# Nanobody substitutions at the surface of a Haladaptatus DUF7344 protein

The surface covered by this nanobody is formed by two helical stretches and their adjoining loops. One stretch offers mainly neutral polar groups, while the other is rich in acidic side chains. Both belong to the target, a DUF7344 domain-containing protein from Haladaptatus.

Target sequence: MVQSESIRLDAVFNILSDGERRRVMNHLTNASDGTATLEELATLGNDSAGSEVRLRHIHLPRLDAAKLIEYDARTETIRYHDSPLLENILDCCLESDPAL

Starting nanobody: QVQLVESGGSLVQPGGSLRLSCAASGRTFDIKYMGWFRQAPGKEREFVAAIRWIGGNTNYADSAKGRFTLSRDNTKNTVYLQMNSLKPDDTAVYYCAAAGRLGGKVNPDSYDYWGQGTQVTVSS

Here is the predicted structure of the unmutated complex.
């Protein structure tokens, strides 16, 4: 029988294996209300237009499927869903590499 | 179990400065955020500022931006709220709080631990 915690750990490591997703999650967890717009997230990197395409078609769908965010396409707003496991791993990443 | 002790509250004149401290003890490895709230008589506690334990990211209420600075001593489990350009409207009991989660920083219900408060009075 597969433990649900083991499956969830694999999912979080998969999510955090990508630098853009680490920076997105760091931005969301730093936001006072846990939200950001797609435009805000796209400007985190060097290539805003490319970042927007990857966010729309790759990153946000994966983050949503992992239940780490909710995406409202009508308002283009992303809301963080609390995850203690993600927060602990992200903090370890920050201590080792502040650039993420 | 985290215990929080505030200090530094005082009477100051308008335009003055004050530095509040909050020392955390106990199971401090559980802390994700520490924050300051304030409560004037007859009012609800309102968010002032919060700092992420790891990395030091800060968030400020609009009323505090540009005047207050929240920082953490890396060698201690203590946060400091430097308050400059104080106004009579800043008069309140200031509470330190700590949370074990990163979400909901402006909501006092998101904080698990609270100090006893320190009085700040800004009056000519």
């Amino acid at each position: 029988m597969v433990q649900s915690e083991s499956i969830r750990l694999d999912a979080v490591f998969n999510i955090l294996s990508d630098g853009e997703r680490r920076r997105v999650m760091n931005h969301l967890t730093n936001a006072s209300d846990g939200t950001a717009t797609l435009e805000e997230l796209a400007t985190l990197g060097n290539d805003s237009a490319g970042s927007e395409v990857r966010l729309r078609h790759i990153h946000l769908p994966r983050l949503d499927a992992a239940k780490l965010i909710e995406y409202d396409a009508r308002t283009e707003t992303i809301r963080y869903h609390d995850s203690p496991l993600l927060e602990n791993i992200l903090d370890c990443c920050l201590e080792s590499d502040p650039a993420l | 179990q985290v215990q929080l002790v505030e200090s530094g509250g005082s009477l100051v004149q308008p335009g003055g400065s004050l530095r509040l401290s909050c020392a955390a003890s106990g199971r401090t490895f559980d802390i994700k955020y520490m924050g300051w709230f304030r409560q004037a008589p007859g009012k609800e506690r309102e968010f002032v500022a919060a700092i992420r334990w790891i990395g030091g990211n800060t968030n400020y209420a609009d009323s505090a931006k540009g005047r207050f600075t929240l920082s953490r001593d890396n060698t201690k489990n203590t946060v400091y709220l430097q308050m400059n350009s104080l106004k009579p409207d800043d008069t309140a009991v200031y509470y330190c709080a700590a949370a074990g989660r990163l979400g909901g920083k402006v909501n006092p219900d998101s904080y698990d631990y609270w100090g006893q408060g320190t009085q700040v009075t800004v009056s000519s």

Numbering is sequential along each chain and follows no antibody scheme. All structures and binding outcomes here are predicted, not measured.

At the start, binder K32 in CDR1 and R52 in CDR2 form salt bridges with target D91. The rest of the CDR2 contacts include target N30 and E95, while CDR3 reaches target T29, P84 and E87. Each design is compared with the baseline, the best design so far, and every substitution is in the binder.

## 1. N57F

N57F is predicted to improve binding. In CDR2, the old asparagine and the new phenylalanine both rest against target N30. The partner is unchanged, so a plausible reading is that a broad, flat ring covers it better. F57 enters the baseline.

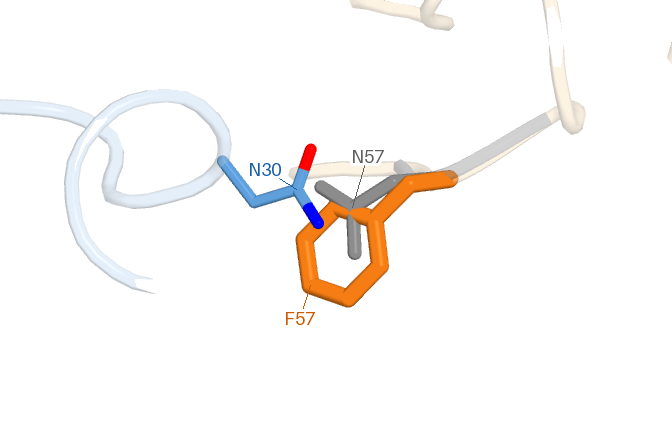
N57F beside target N30, with the old side chain in gray, the new one in orange and target residues in blue. The close-ups each come from a single predicted structure, whose polar contacts are dashed; only those that persist from model to model count as bonds in the text.

## 2. V106G

V106G, in CDR3, is predicted to be tolerated, with essentially no change. Valine's contact with target S32 becomes a hydrogen bond between backbones, and binder G103 and G104 gain similar bonds to target T29 and A31. However, binder N59 loses its bond to target S32, and binder K105 its bond to the target T29 backbone. Gains and losses appear to cancel, and the baseline stays.

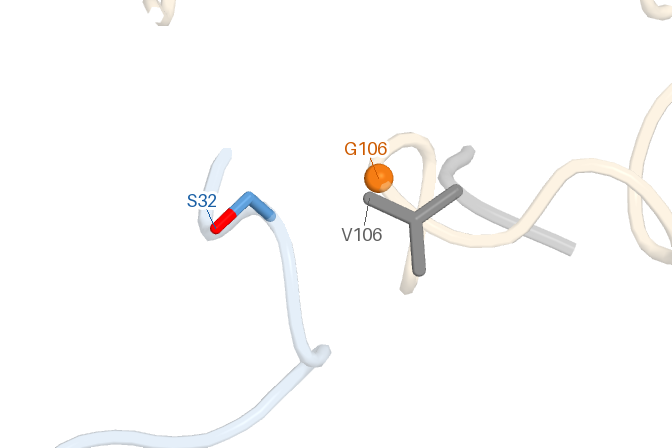
V106G next to target S32.

## 3. N59S+L102Q+V106Y

N59S+L102Q+V106Y is predicted to be severely damaging. In the baseline, binder N59 hydrogen-bonds to target N30 and S32, L102 lies against target T29 and E87, and V106 meets target S32. The variant cannot be placed reliably on the target, so its contacts are unknown and no single substitution can be blamed.

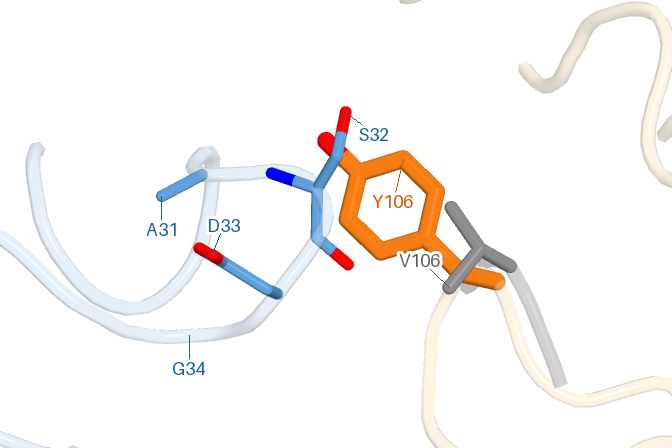
V106Y overlaid on the baseline pose, with target A31, S32, D33 and G34.

## 4. G100L

G100L gives a poorer predicted binder. Glycine and leucine alike only graze target E87, but elsewhere the hydrogen bonds from binder N59 to target S32 and from binder K105 to target T29 disappear. In this version of CDR3, leucine may shift the loop without adding a useful contact.

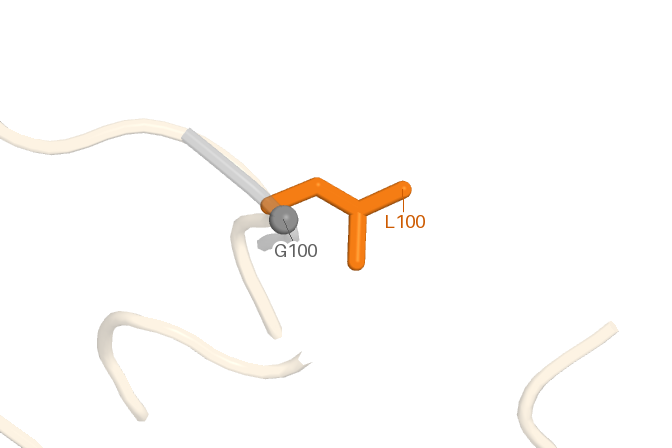
G100L, with no target residue near enough to be drawn.

## 5. K32Y+F57W+G103I

K32Y+F57W+G103I is far inferior by the score. Binder K32 normally hydrogen-bonds to target N88 and pairs with target D91, using a charge that tyrosine lacks. The other substitutions enlarge the ring over target N30 and add bulk to CDR3 near target E87. Any of these could matter, and no dependable model of the complex emerges.

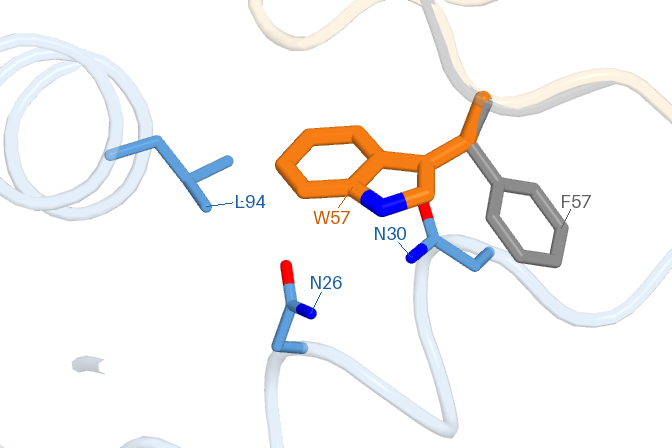
F57W superimposed on the baseline pose, near target N26, N30 and L94.

## 6. N59V+G100K

N59V+G100K is predicted to impair binding. Valine cannot reproduce asparagine's hydrogen bonds to the target N30 backbone and S32. The new lysine only brushes target E87, so opposite charges alone do not ensure a salt bridge. Target T29 also trades its bond with binder K105 for one with binder G103. The lost polar contacts are a plausible cause, although neither substitution is isolated.

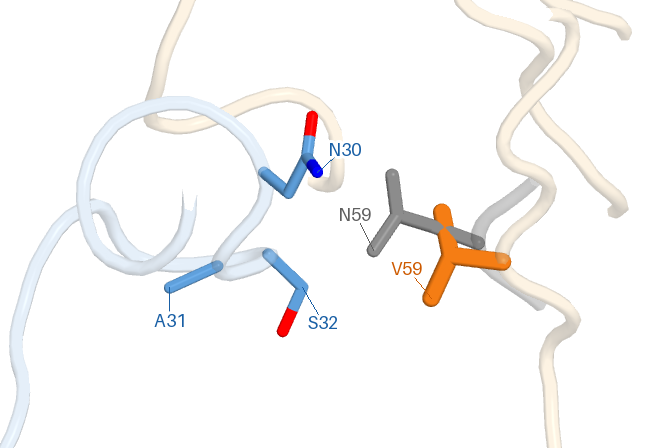
N59V alongside target N30, A31 and S32.

## 7. N107S

N107S makes a much poorer predicted binder. Neither asparagine nor serine keeps a consistent contact with the target at this CDR3 position, and the contacts do not explain the large loss. A position without a direct partner is not automatically safe to change.

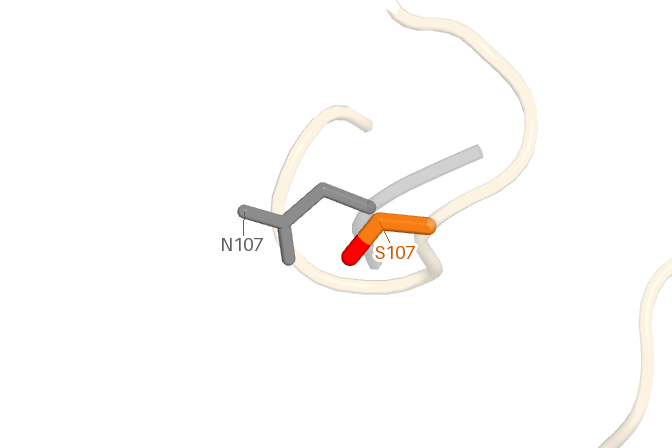
N107S, with no target residue within drawing distance.

## 8. K32H+I54A

K32H+I54A is predicted to impair binding greatly, and the variant has no reliable placement. Histidine is shorter than lysine and mostly neutral, making it an unlikely replacement in the salt bridge to target D91. Alanine removes most of the side chain that lies along target D91 and E95. Both changes plausibly weaken the hold on the acidic helix, in unknown proportions.

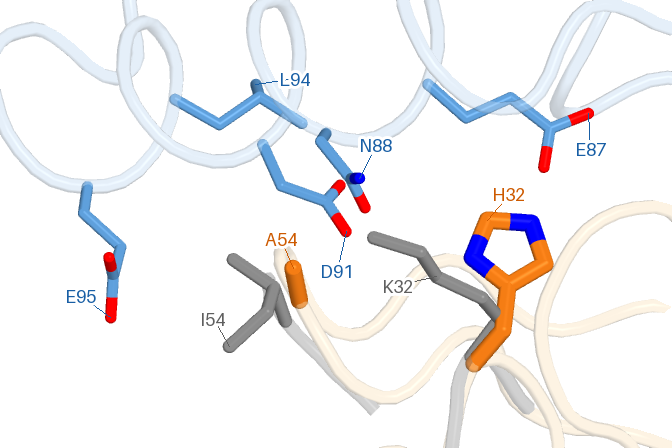
K32H+I54A laid over the baseline pose, with target E87, N88, D91, L94 and E95.

## 9. F57Y+R101N

F57Y+R101N is inferior by the score. Tyrosine retains the contact with target N30. In CDR3, however, R101 forms a salt bridge with target D82 and leans on target P84, whereas the short, neutral asparagine only skims target D82 and E87. The contacts make R101N the likelier cause, without proving it.

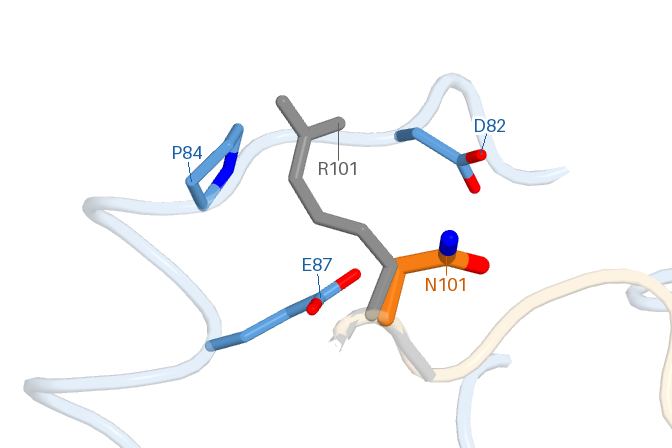
R101N near target D82, P84 and E87.

## 10. G100L+K105S+V106G

G100L+K105S+V106G is predicted to be advantageous. Binder K105 gives up its contacts with target T29 and N30, and the backbones of the new S105 and G106 bond to that of target S32. Binder G103 and Y33 gain bonds to the target T29 backbone, and binder G104 to that of target A31. Binder N59 loses its bond to target S32, while L100 hardly reaches target E87.

CDR3 now runs backbone to backbone with the target loop. Alone, G100L is unfavorable and V106G neutral, so the gain presumably comes from K105S or from the combination. All three substitutions join F57 in the baseline.

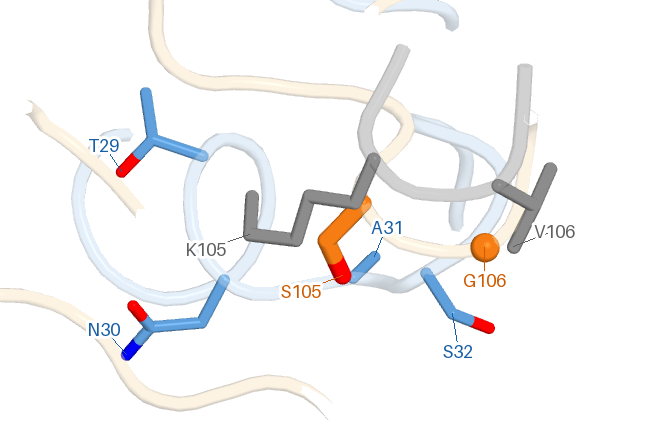
K105S+V106G beside target T29, N30, A31 and S32.

## 11. I54F+S105G

I54F+S105G is predicted to be strongly damaging. Phenylalanine meets target D91 and E95 as isoleucine does, but the backbone bonds from binder positions 104 to 106 to target A31 and S32 vanish. New bonds from binder Y33 to target N30 and from binder G103 to target G34 evidently do not compensate. Another glycine may leave CDR3 too flexible, though the larger ring could also contribute.

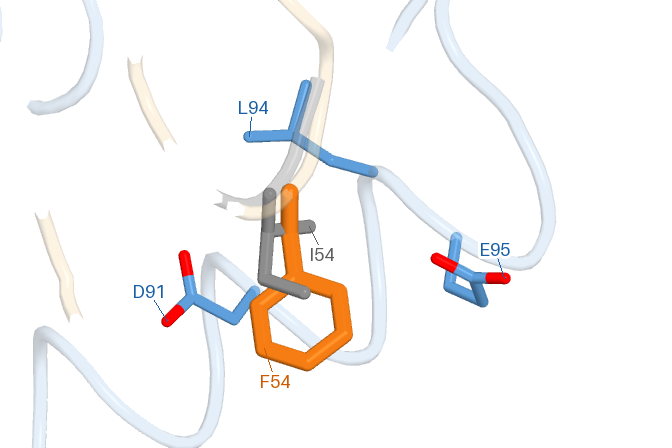
I54F against target D91, L94 and E95.

## 12. F57I+G103P

By the score, F57I+G103P is far inferior. Isoleucine still contacts target N30. Proline sits against target T29 and G34, but glycine's backbone bond to T29 is gone, as are the bonds from binder Y33 and R52 to that residue and from binder G104 to target A31. Binder R52 newly touches target L94, and binder R101 pairs with target E87. Proline is rigid and lacks an amide hydrogen, so it may disrupt the loop pairing, but losing the F57 ring could matter too.

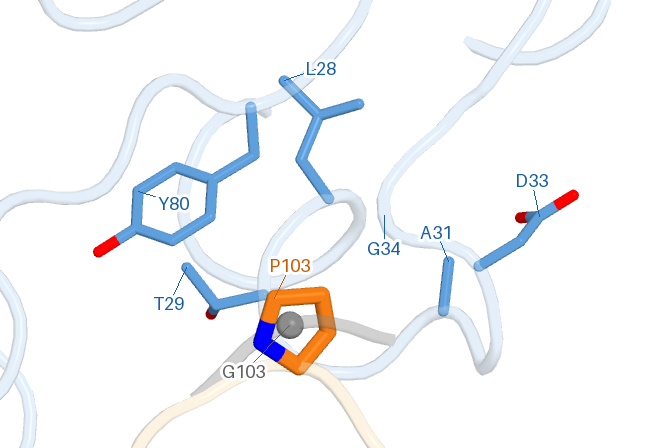
G103P among target L28, T29, A31, D33, G34 and Y80.

## 13. Y33F+N107F

Y33F+N107F yields a better predicted binder. Without its hydroxyl, CDR1 position 33 loses its bond to the target T29 backbone, and binder R52 also lets go of T29. Meanwhile, position 107 goes from grazing target S32 to laying a ring against target D33, and binder N59 settles against target S32. The added packing may outweigh the lost bonds, but credit belongs to the pair, and both are carried forward.

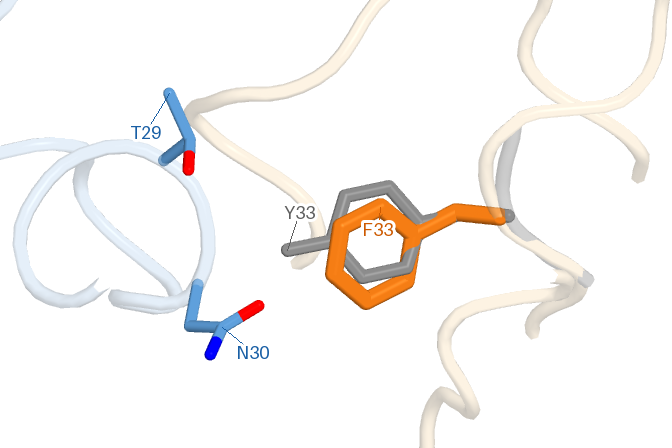
Y33F near target T29 and N30.

## 14. F57Y+G106M

F57Y+G106M leaves predicted binding about the same. Tyrosine covers target N30 as phenylalanine does. Methionine preserves the backbone bond to target S32 and adds contact with target S32 and D33, so that bond does not require glycine in this setting. The baseline is unchanged.

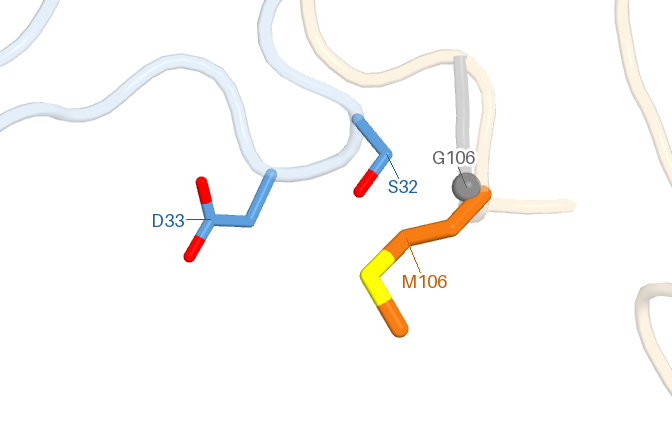
G106M beside target S32 and D33.

## 15. F57R

F57R is predicted to be damaging. Arginine still reaches target N30, but binder I54 loses contact with target E95, and binder N59 with target S32. A flexible, charged chain may seat CDR2 less well than a ring does, even on a target with many acidic residues.

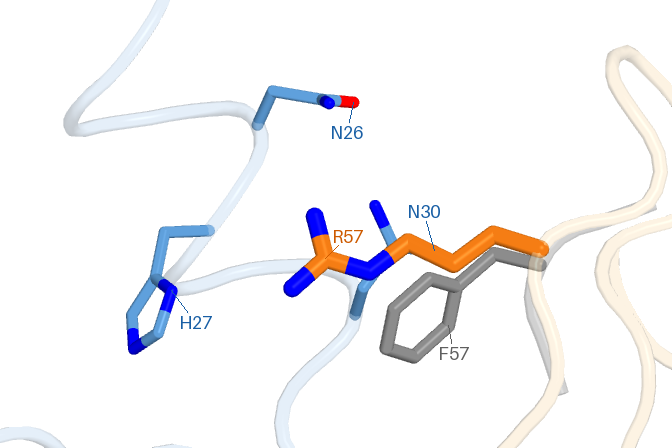
F57R with target N26, H27 and N30.

## 16. N59I+G103N

N59I+G103N is a poorer predicted binder. Isoleucine forfeits the hydrogen bond to the target N30 backbone and retains only a glancing contact with target N30 and S32. Position 103 loses its backbone bond to target T29, and neighboring G104 its bond to target A31. Either substitution could account for the decline.

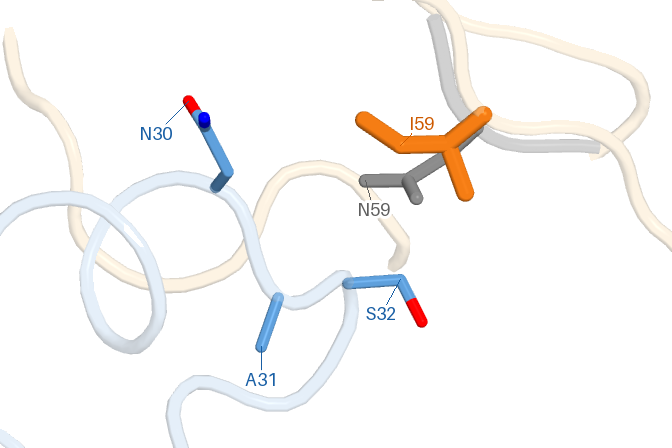
N59I next to target N30, A31 and S32.

## 17. L100F+L102Q

L100F+L102Q is predicted to impair binding. Phenylalanine loses even leucine's slight contact with target E87. Glutamine keeps the contacts with target T29 and E87, including the backbone bond to E87, and binder R52 regains its bond to target T29. The contacts offer little explanation, although partly burying a polar amide in place of leucine may carry a cost.

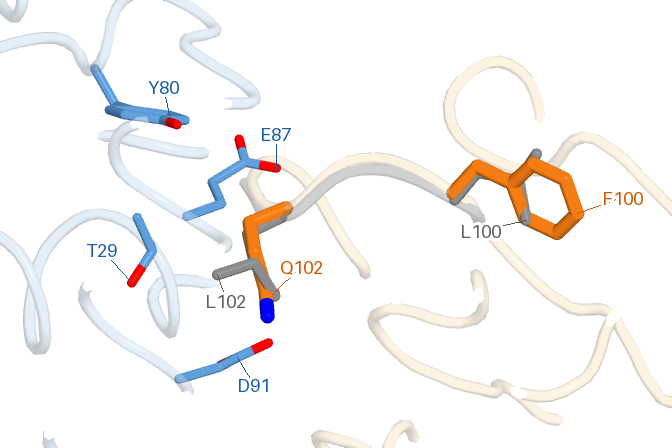
L100F+L102Q with target T29, Y80, E87 and D91.

## What this target wants from a binder

Design 13 is the best overall and a far better predicted binder than the start. It carries Y33F+N57F+G100L+K105S+V106G+N107F, and its interface is modelled with confidence.

Final sequence: QVQLVESGGSLVQPGGSLRLSCAASGRTFDIKFMGWFRQAPGKEREFVAAIRWIGGFTNYADSAKGRFTLSRDNTKNTVYLQMNSLKPDDTAVYYCAAALRLGGSGFPDSYDYWGQGTQVTVSS

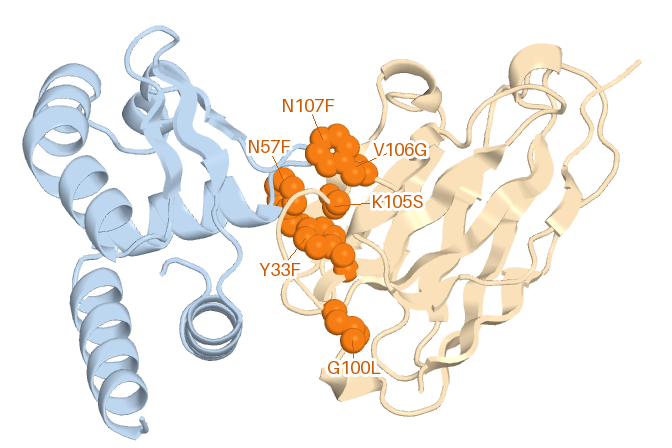
The final complex, with the target in pale blue, the binder in pale orange and side chains that differ from the start as orange spheres.

On the target's acidic side, the predictions favor long, positive side chains at binder positions 32 and 52, both paired with target D91. They also favor keeping aliphatic I54 against target D91 and E95, L102 against target T29 and E87, and the long R101 beside target D82 and P84. Support for these choices comes from retained contacts and combined substitutions, so their separate contributions are uncertain.

On the polar side, the predictions favor a ring such as phenylalanine at binder position 57 over target N30, with binder N59 bonding to that residue's backbone. The small CDR3 residues G103, G104, S105 and G106 pair with the target backbone at T29, A31 and S32, while binder F107 covers target D33. Binder position 106 appears to have room for methionine as well.

The predictions disfavor arginine at binder position 57 and serine at 107. Designs that remove the charge at 32 or 101, replace N59, or put a larger residue at 103 also fare poorly, though always alongside other changes. Substitutions in CDR3 are best judged together, by whether the modelled loop keeps its backbone paired with the target.